Designing a minibinder against a DUF1758 domain

A lone tyrosine stands among lysines, arginines and small polar side chains on one helical face of the target, a DUF1758 domain-containing protein from Trichonephila clavata. A 77-residue minibinder lies against this face through its first and third helices.

Target sequence: MNAVKQRRTAIRGAFTKSANNLEDLLSSELSDVKFDEIEVTLEQLSVKFKQLKECDDQVHDLLQQEKCSQDIYEKEYLSYEKYEDRFIALKTKVNRITKPLSNEDGSSKNTQFTESVPHLKLPEIELRKFDGNPKE

Starting binder: SNYKARLDRKQDEVMALYTAPLSNADKIRRLRRIIRDLRDIIDEIRASGDTSDYARRMLTDADDSILDAESLIDVLQ

This is the structural model for those sequences.
């Protein structure tokens, strides 16, 4: 438990710093030079978010083993949800700037993001968690 | 409206405490002060009545720094 939370805490701080930087870039006047910097910063943020999701999955598994109260589960879920919401908002802003609709690739379909979080079904999450089902 | 500089400084203070050569009790005490300062900034922004995108972003930044600080307190206890 504590080792996973320590790693998560460090990644949360790095995520927040990178997210703040990306917001700064998006709030300044856009130029060709800044498009590359924005895309690189989003990729770095995506890596950190994936690491956060892995840590939060491990924390949820451990909380289940300890049979923690519902209030503890809710607190952990709401914290994760804030990081996920911020990532999705930034990714959406970048996509609007860098991908005006030159393709009709509609990769996802839908389900947007909101439920990509494993809501209460920790154990089999990794089996099909993804989301994905987008096909066509 | 110098909120961004104040908030960036508070996030840097949180990040510095990850590796600071301080006891856990001293780190927790400093983190609790940082959280109070962040809540004071949130209250200033809300009391100003500013509903611009900048103000909403500053509230988000402050909330995330509070979450980061609370996460560190949890592992230090």
């Amino acid at each position: 438990m504590n080792a996973v939370k320590q790693r998560r805490t460090a990644i949360r701080g790095a995520f927040t710093k990178s997210a703040n930087n990306l917001e700064d870039l998006l709030s300044s006047e856009l130029s060709d030079v800044k498009f590359d910097e924005i895309e690189v910063t989003l990729e770095q943020l995506s890596v950190k978010f994936k690491q956060l999701k892995e840590c939060d999955d491990q924390v949820h598994d451990l909380l289940q083993q300890e049979k923690c109260s519902q209030d503890i589960y809710e607190k952990e879920y709401l914290s994760y949800e804030k990081y996920e919401d911020r990532f999705i908002a930034l990714k959406t802003k970048v996509n609007r700037i860098t991908k005006p609709l030159s393709n009709e690739d509609g990769s996802s379909k839908n389900t947007q993001f909101t439920e990509s979080v494993p809501h209460l079904k920790l154990p089999e999450i990794e089996l099909r968690k993804f989301d994905g089902n987008p096909k066509e | 409206s110098n909120y961004k500089a104040r908030l960036d400084r508070k996030q840097d203070e949180v990040m510095a405490l990850y590796t600071a050569p301080l006891s856990n009790a001293d780190k927790i005490r400093r983190l609790r002060r940082i959280i109070r300062d962040l809540r004071d900034i949130i209250d200033e922004i809300r009391a100003s009545g500013d509903t611009s995108d900048y103000a909403r972003r500053m509230l988000t930044d402050a909330d995330d720094s509070i979450l980061d600080a609370e996460s560190l307190i949890d592992v230090l206890q």

That tyrosine is the target's Y83. Every structure and outcome here is computed, and none has been confirmed by experiment. Each variant edits the incumbent, the best binder so far, and is compared with it.

The first variant is R30L+L72H. R30, in helix 2, has no steady target contact, while L72, in helix 3, rests on target T9. The predicted grip tightens, and both edits are kept. L30 still has no steady partner and H72 still rests on T9, so the contacts do not explain the gain.

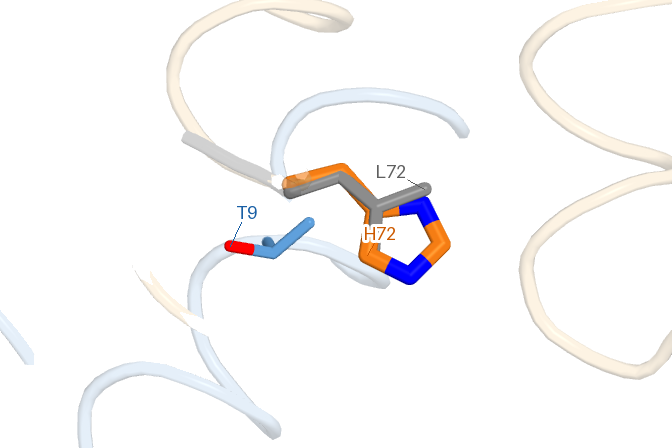
L72H beside target T9, with the old side chain gray, the new one orange and target residues blue. Here and below, any dashes link polar atoms that lie close in one sampled model; a bond that most other predictions lack is treated as absent in the text.

In K4L+D68E, helix 1 gives up a salt bridge to target D24. In helix 3, D68 lies against target R12 and T16 and hydrogen-bonds to T16 and Y83. The prediction is a far worse binder, with no reliable placement on the target. Either the lost charge or the longer acid could be responsible.

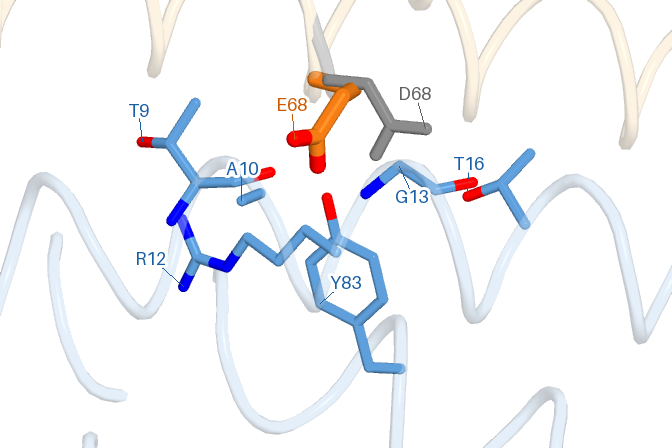
D68E laid onto the incumbent's pose, near target R12, T16 and Y83.

Q11H+D68L changes that same aspartate along with Q11, which in helix 1 touches target T16 and hydrogen-bonds to the backbone of G13. The variant is predicted to bind far worse, and its position is again uncertain. Leucine cannot make the aspartate's hydrogen bonds, though the histidine may also contribute.

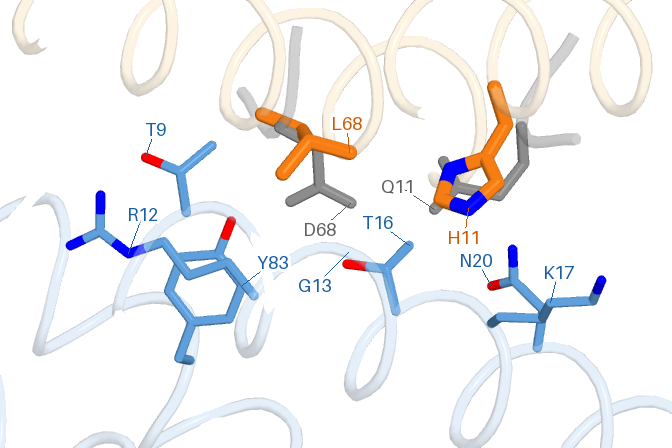
Q11H+D68L near target R12, G13, T16 and Y83.

Y18L+D64P replaces a helix 1 tyrosine lying on target T9 and A10, and a helix 3 aspartate salt-bridged to target R86. Predicted affinity moves upward, giving a new incumbent. L18 touches only A10, and P64 leans on R86. Several neighboring contacts disappear, and binder D61 approaches the like-charged target E23. With proline also tending to strain helices, the gain has no evident explanation.

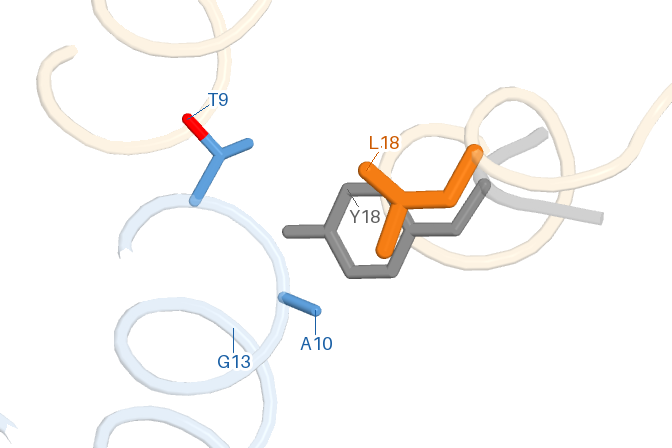
Y18L near target T9, A10 and G13.

R57F+L67I alters two helix 3 residues. R57 forms salt bridges with target E23 and D24 and a hydrogen bond to S27, while L67 sits against target K82 and Y83. The binder is expected to bind worse, so the incumbent stays. I67 keeps both partners, but F57 merely rests on E23. The lost polar bonds are a plausible cause, though the edits are not separated.

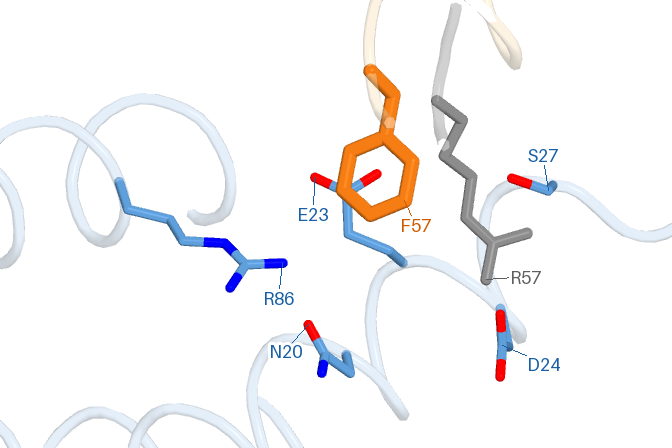
R57F near target E23, D24 and S27.

P64S changes only the proline leaning on target R86. The modelled grip tightens, and serine is carried forward. S64 hydrogen-bonds to R86, while binder T60, D61 and D68 regain contact with target R86, N20 and T16, respectively. Serine probably helps by offering a hydroxyl and restoring the backbone amide hydrogen that proline lacks.

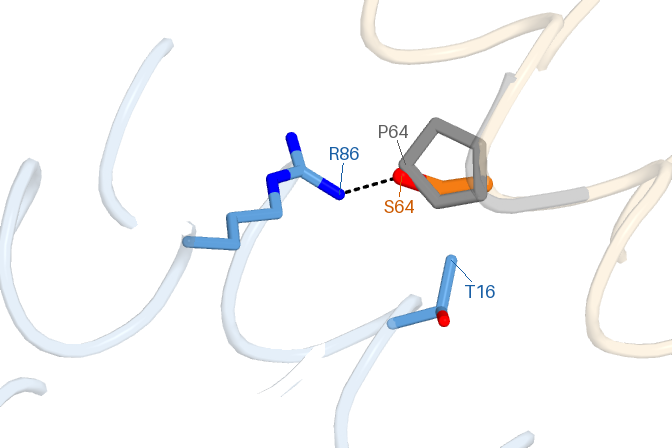
P64S near target T16 and R86.

K4R+R57S edits the lysine paired with target D24 and the arginine that now touches target E23 and bonds to S27. The result is predicted to be a far worse binder. R4 keeps the salt bridge, but S57 loses the S27 bond. Binder Y54 meets S27 instead, and D68 loses some contact with target T16. Serine may be too short, although K4R could share the cost.

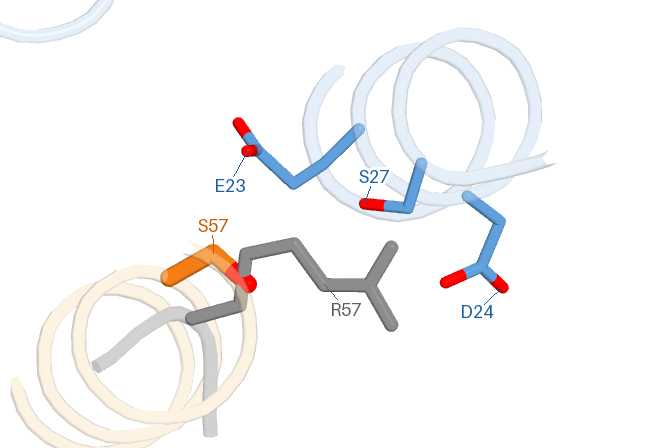
R57S near target E23, D24 and S27.

In D61E+V75A, both in helix 3, the aspartate touches target N20 and pairs with R86, and the valine lies on target K5 and Q6. The variant is predicted to bind about as well, and the incumbent stands. E61 stays on N20 but loses the salt bridge and nears the acidic target D24. A75 keeps both partners, and binder D74 settles against K5. Both edits seem tolerable, unless their effects cancel.

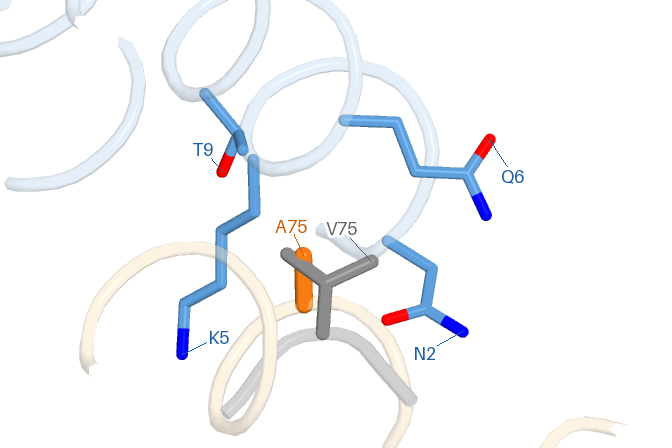
V75A near target K5 and Q6.

R57K+V75N revisits the arginine on target E23 and S27 and the valine on target K5 and Q6. Computed affinity moves sharply downward. K57 preserves both contacts, while N75 keeps only K5. Binder L18 reaches target T9, but S71 loses its backbone hydrogen bond to T9 and T60 leaves target R86. These shifts could stem from either edit.

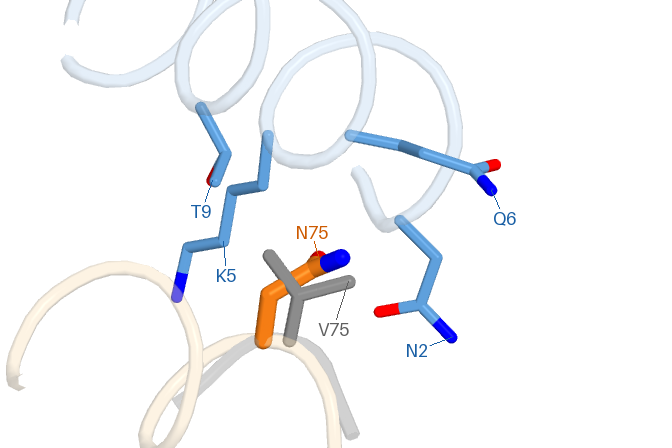
V75N, from R57K+V75N, near target K5, Q6 and T9.

V75N alone changes just the valine on target K5 and Q6. The binder is expected to bind far worse, so this edit suffices for a large loss. N75 touches both partners, yet the same shifts recur and binder D74 loses its salt bridge to K5. Since alanine appears acceptable, the likely trouble is asparagine's polarity or weak helix preference, more than any loss of bulk.

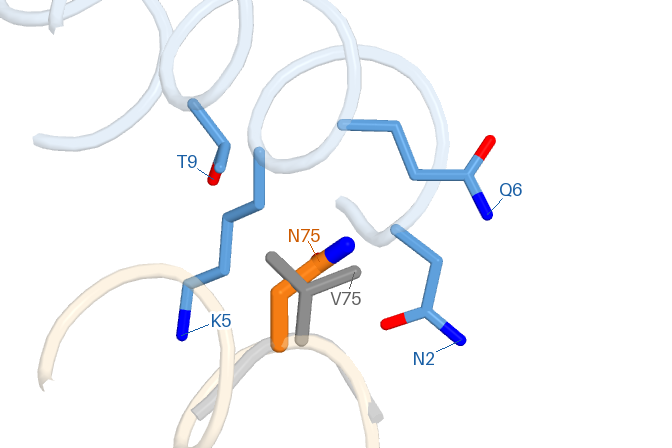
V75N near target K5, Q6 and T9.

K4R+Q11E changes the lysine paired with target D24 and the glutamine touching target T16 and bonded to the G13 backbone. The predicted grip loosens greatly. R4 keeps the salt bridge but packs less closely, and binder T60 leaves target R86. E11 stays on T16 without the G13 bond, probably because glutamate cannot donate a hydrogen to a backbone carbonyl. K4R remains a suspect too.

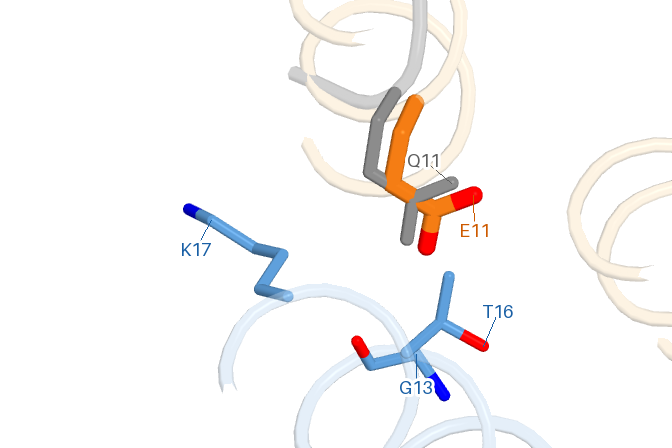
Q11E near target G13, T16 and K17.

R57Y+D74Y replaces the arginine on target E23 and S27 and a helix 3 aspartate that pairs with target K5 but lies near the acidic E76. The model gives a far worse binder. Y57 keeps only E23, and Y74 hardly reaches K5. Binder D68 and S71 also lose some hold on target T16 and T9. Together, the lost polar bonds seem to outweigh any relief from repulsion.

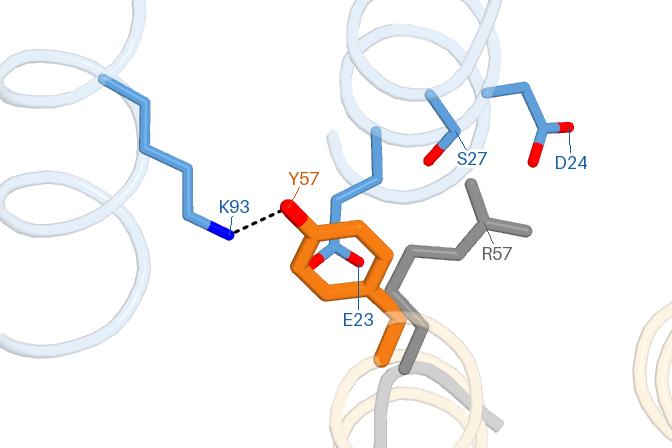
R57Y near target E23, D24 and S27.

D68K reverses the charge of the residue lying against target R12 and bonded to T16 and Y83. The variant is predicted to bind far worse, and no dependable bound arrangement emerges. Lysine cannot accept those hydrogen bonds and would probably be repelled by R12.

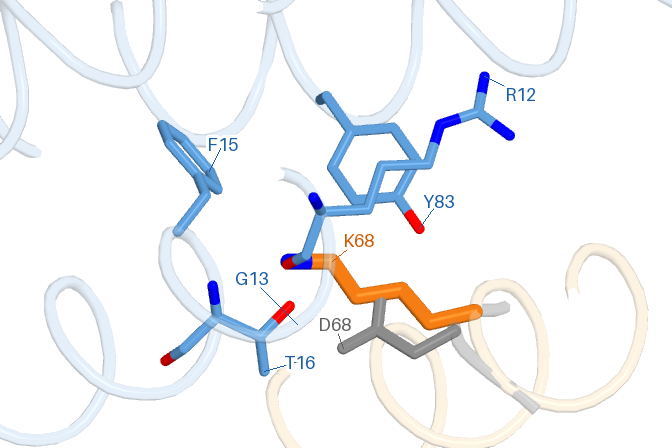
D68K laid onto the incumbent's pose, near target R12, T16 and Y83.

L67W enlarges the leucine against target K82 and Y83. Predicted affinity hardly moves, and leucine stays. W67 touches the same two residues, suggesting room for a large hydrophobic group but no reward for it.

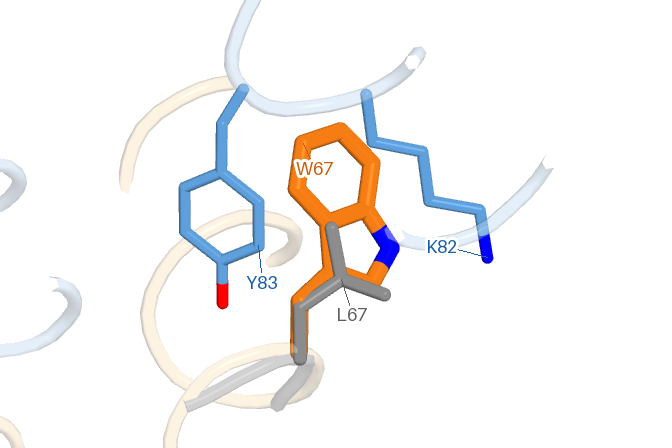
L67W beside target K82 and Y83.

D68S puts a small, neutral side chain where aspartate meets target R12, T16 and Y83. The binder is expected to bind far worse. S68 only grazes those residues and G13, and both hydrogen bonds are gone. Polarity alone seems insufficient without aspartate's reach and charge.

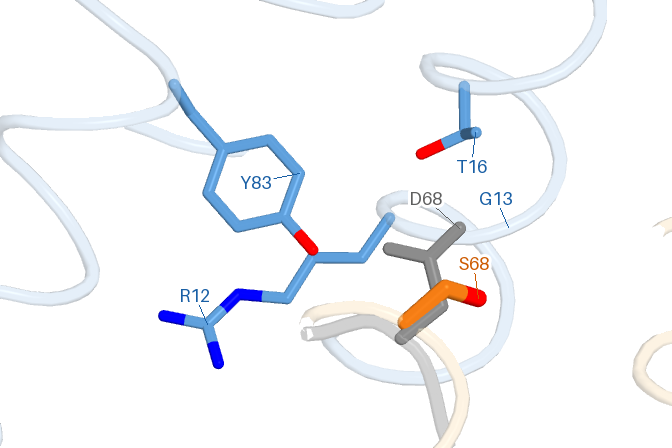
D68S near target R12, G13, T16 and Y83.

R57K+D68V changes the arginine on target E23 and S27 and the aspartate on target R12, T16 and Y83. The modelled grip loosens greatly. K57 trades the S27 bond for a salt bridge to target D24, while V68 rests on G13 and T16 without hydrogen bonds. Binder Q11 and T60 lose their contacts. Losing the aspartate is the likelier cause, given the single edits there, though R57K may contribute.

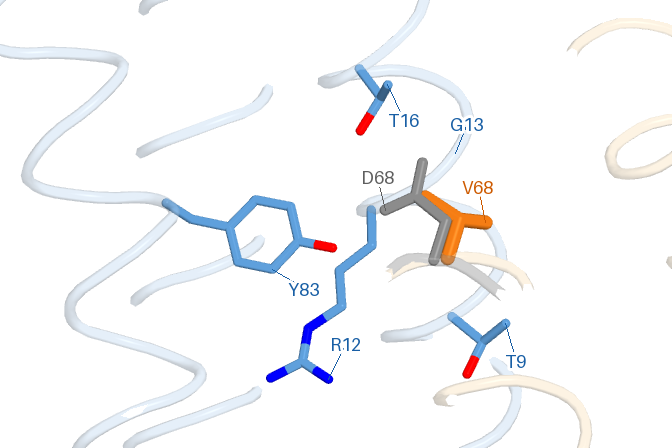
D68V near target R12, G13, T16 and Y83.

The best design overall is the incumbent reached with P64S, which differs from the start by Y18L+R30L+D64S+L72H. It is predicted to bind far better than the starting binder, with a confidently modelled interface.

Final binder: SNYKARLDRKQDEVMALLTAPLSNADKIRLLRRIIRDLRDIIDEIRASGDTSDYARRMLTDADSSILDAESHIDVLQ

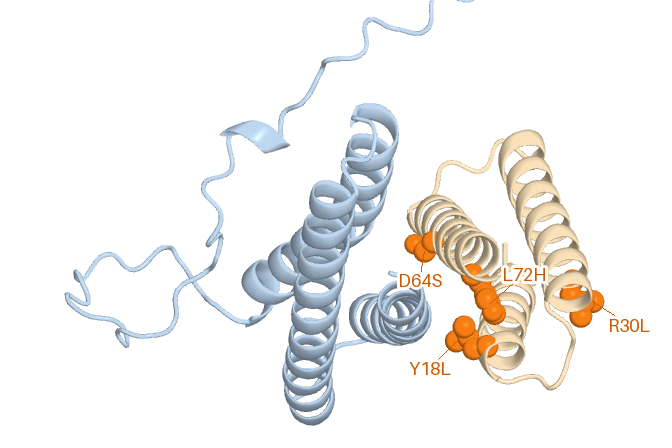
The final complex, with the target pale blue, the binder pale orange and side chains that differ from the start as orange spheres.

For this target, the predictions most clearly favor aspartate at binder position 68, beside target R12 and hydrogen-bonded to T16 and Y83. Every variant replacing it suffers a large predicted loss, including lysine and serine on their own. They also favor a small nonpolar residue at 75 against target K5 and Q6, where asparagine is best avoided, and serine over proline at 64, facing target R86. Position 67 accepts leucine or tryptophan against target K82 and Y83.

The evidence is weaker for positions edited only in pairs, but it favors keeping K4 for target D24, Q11 for the G13 backbone, R57 for E23 and S27, and D74 for K5. L18, L30 and H72 arrive in favorable pairs, with no individual credit established. Overall, the predictions favor precisely placed polar bonds along helices 1 and 3, and give little reason to trade them for hydrophobic bulk.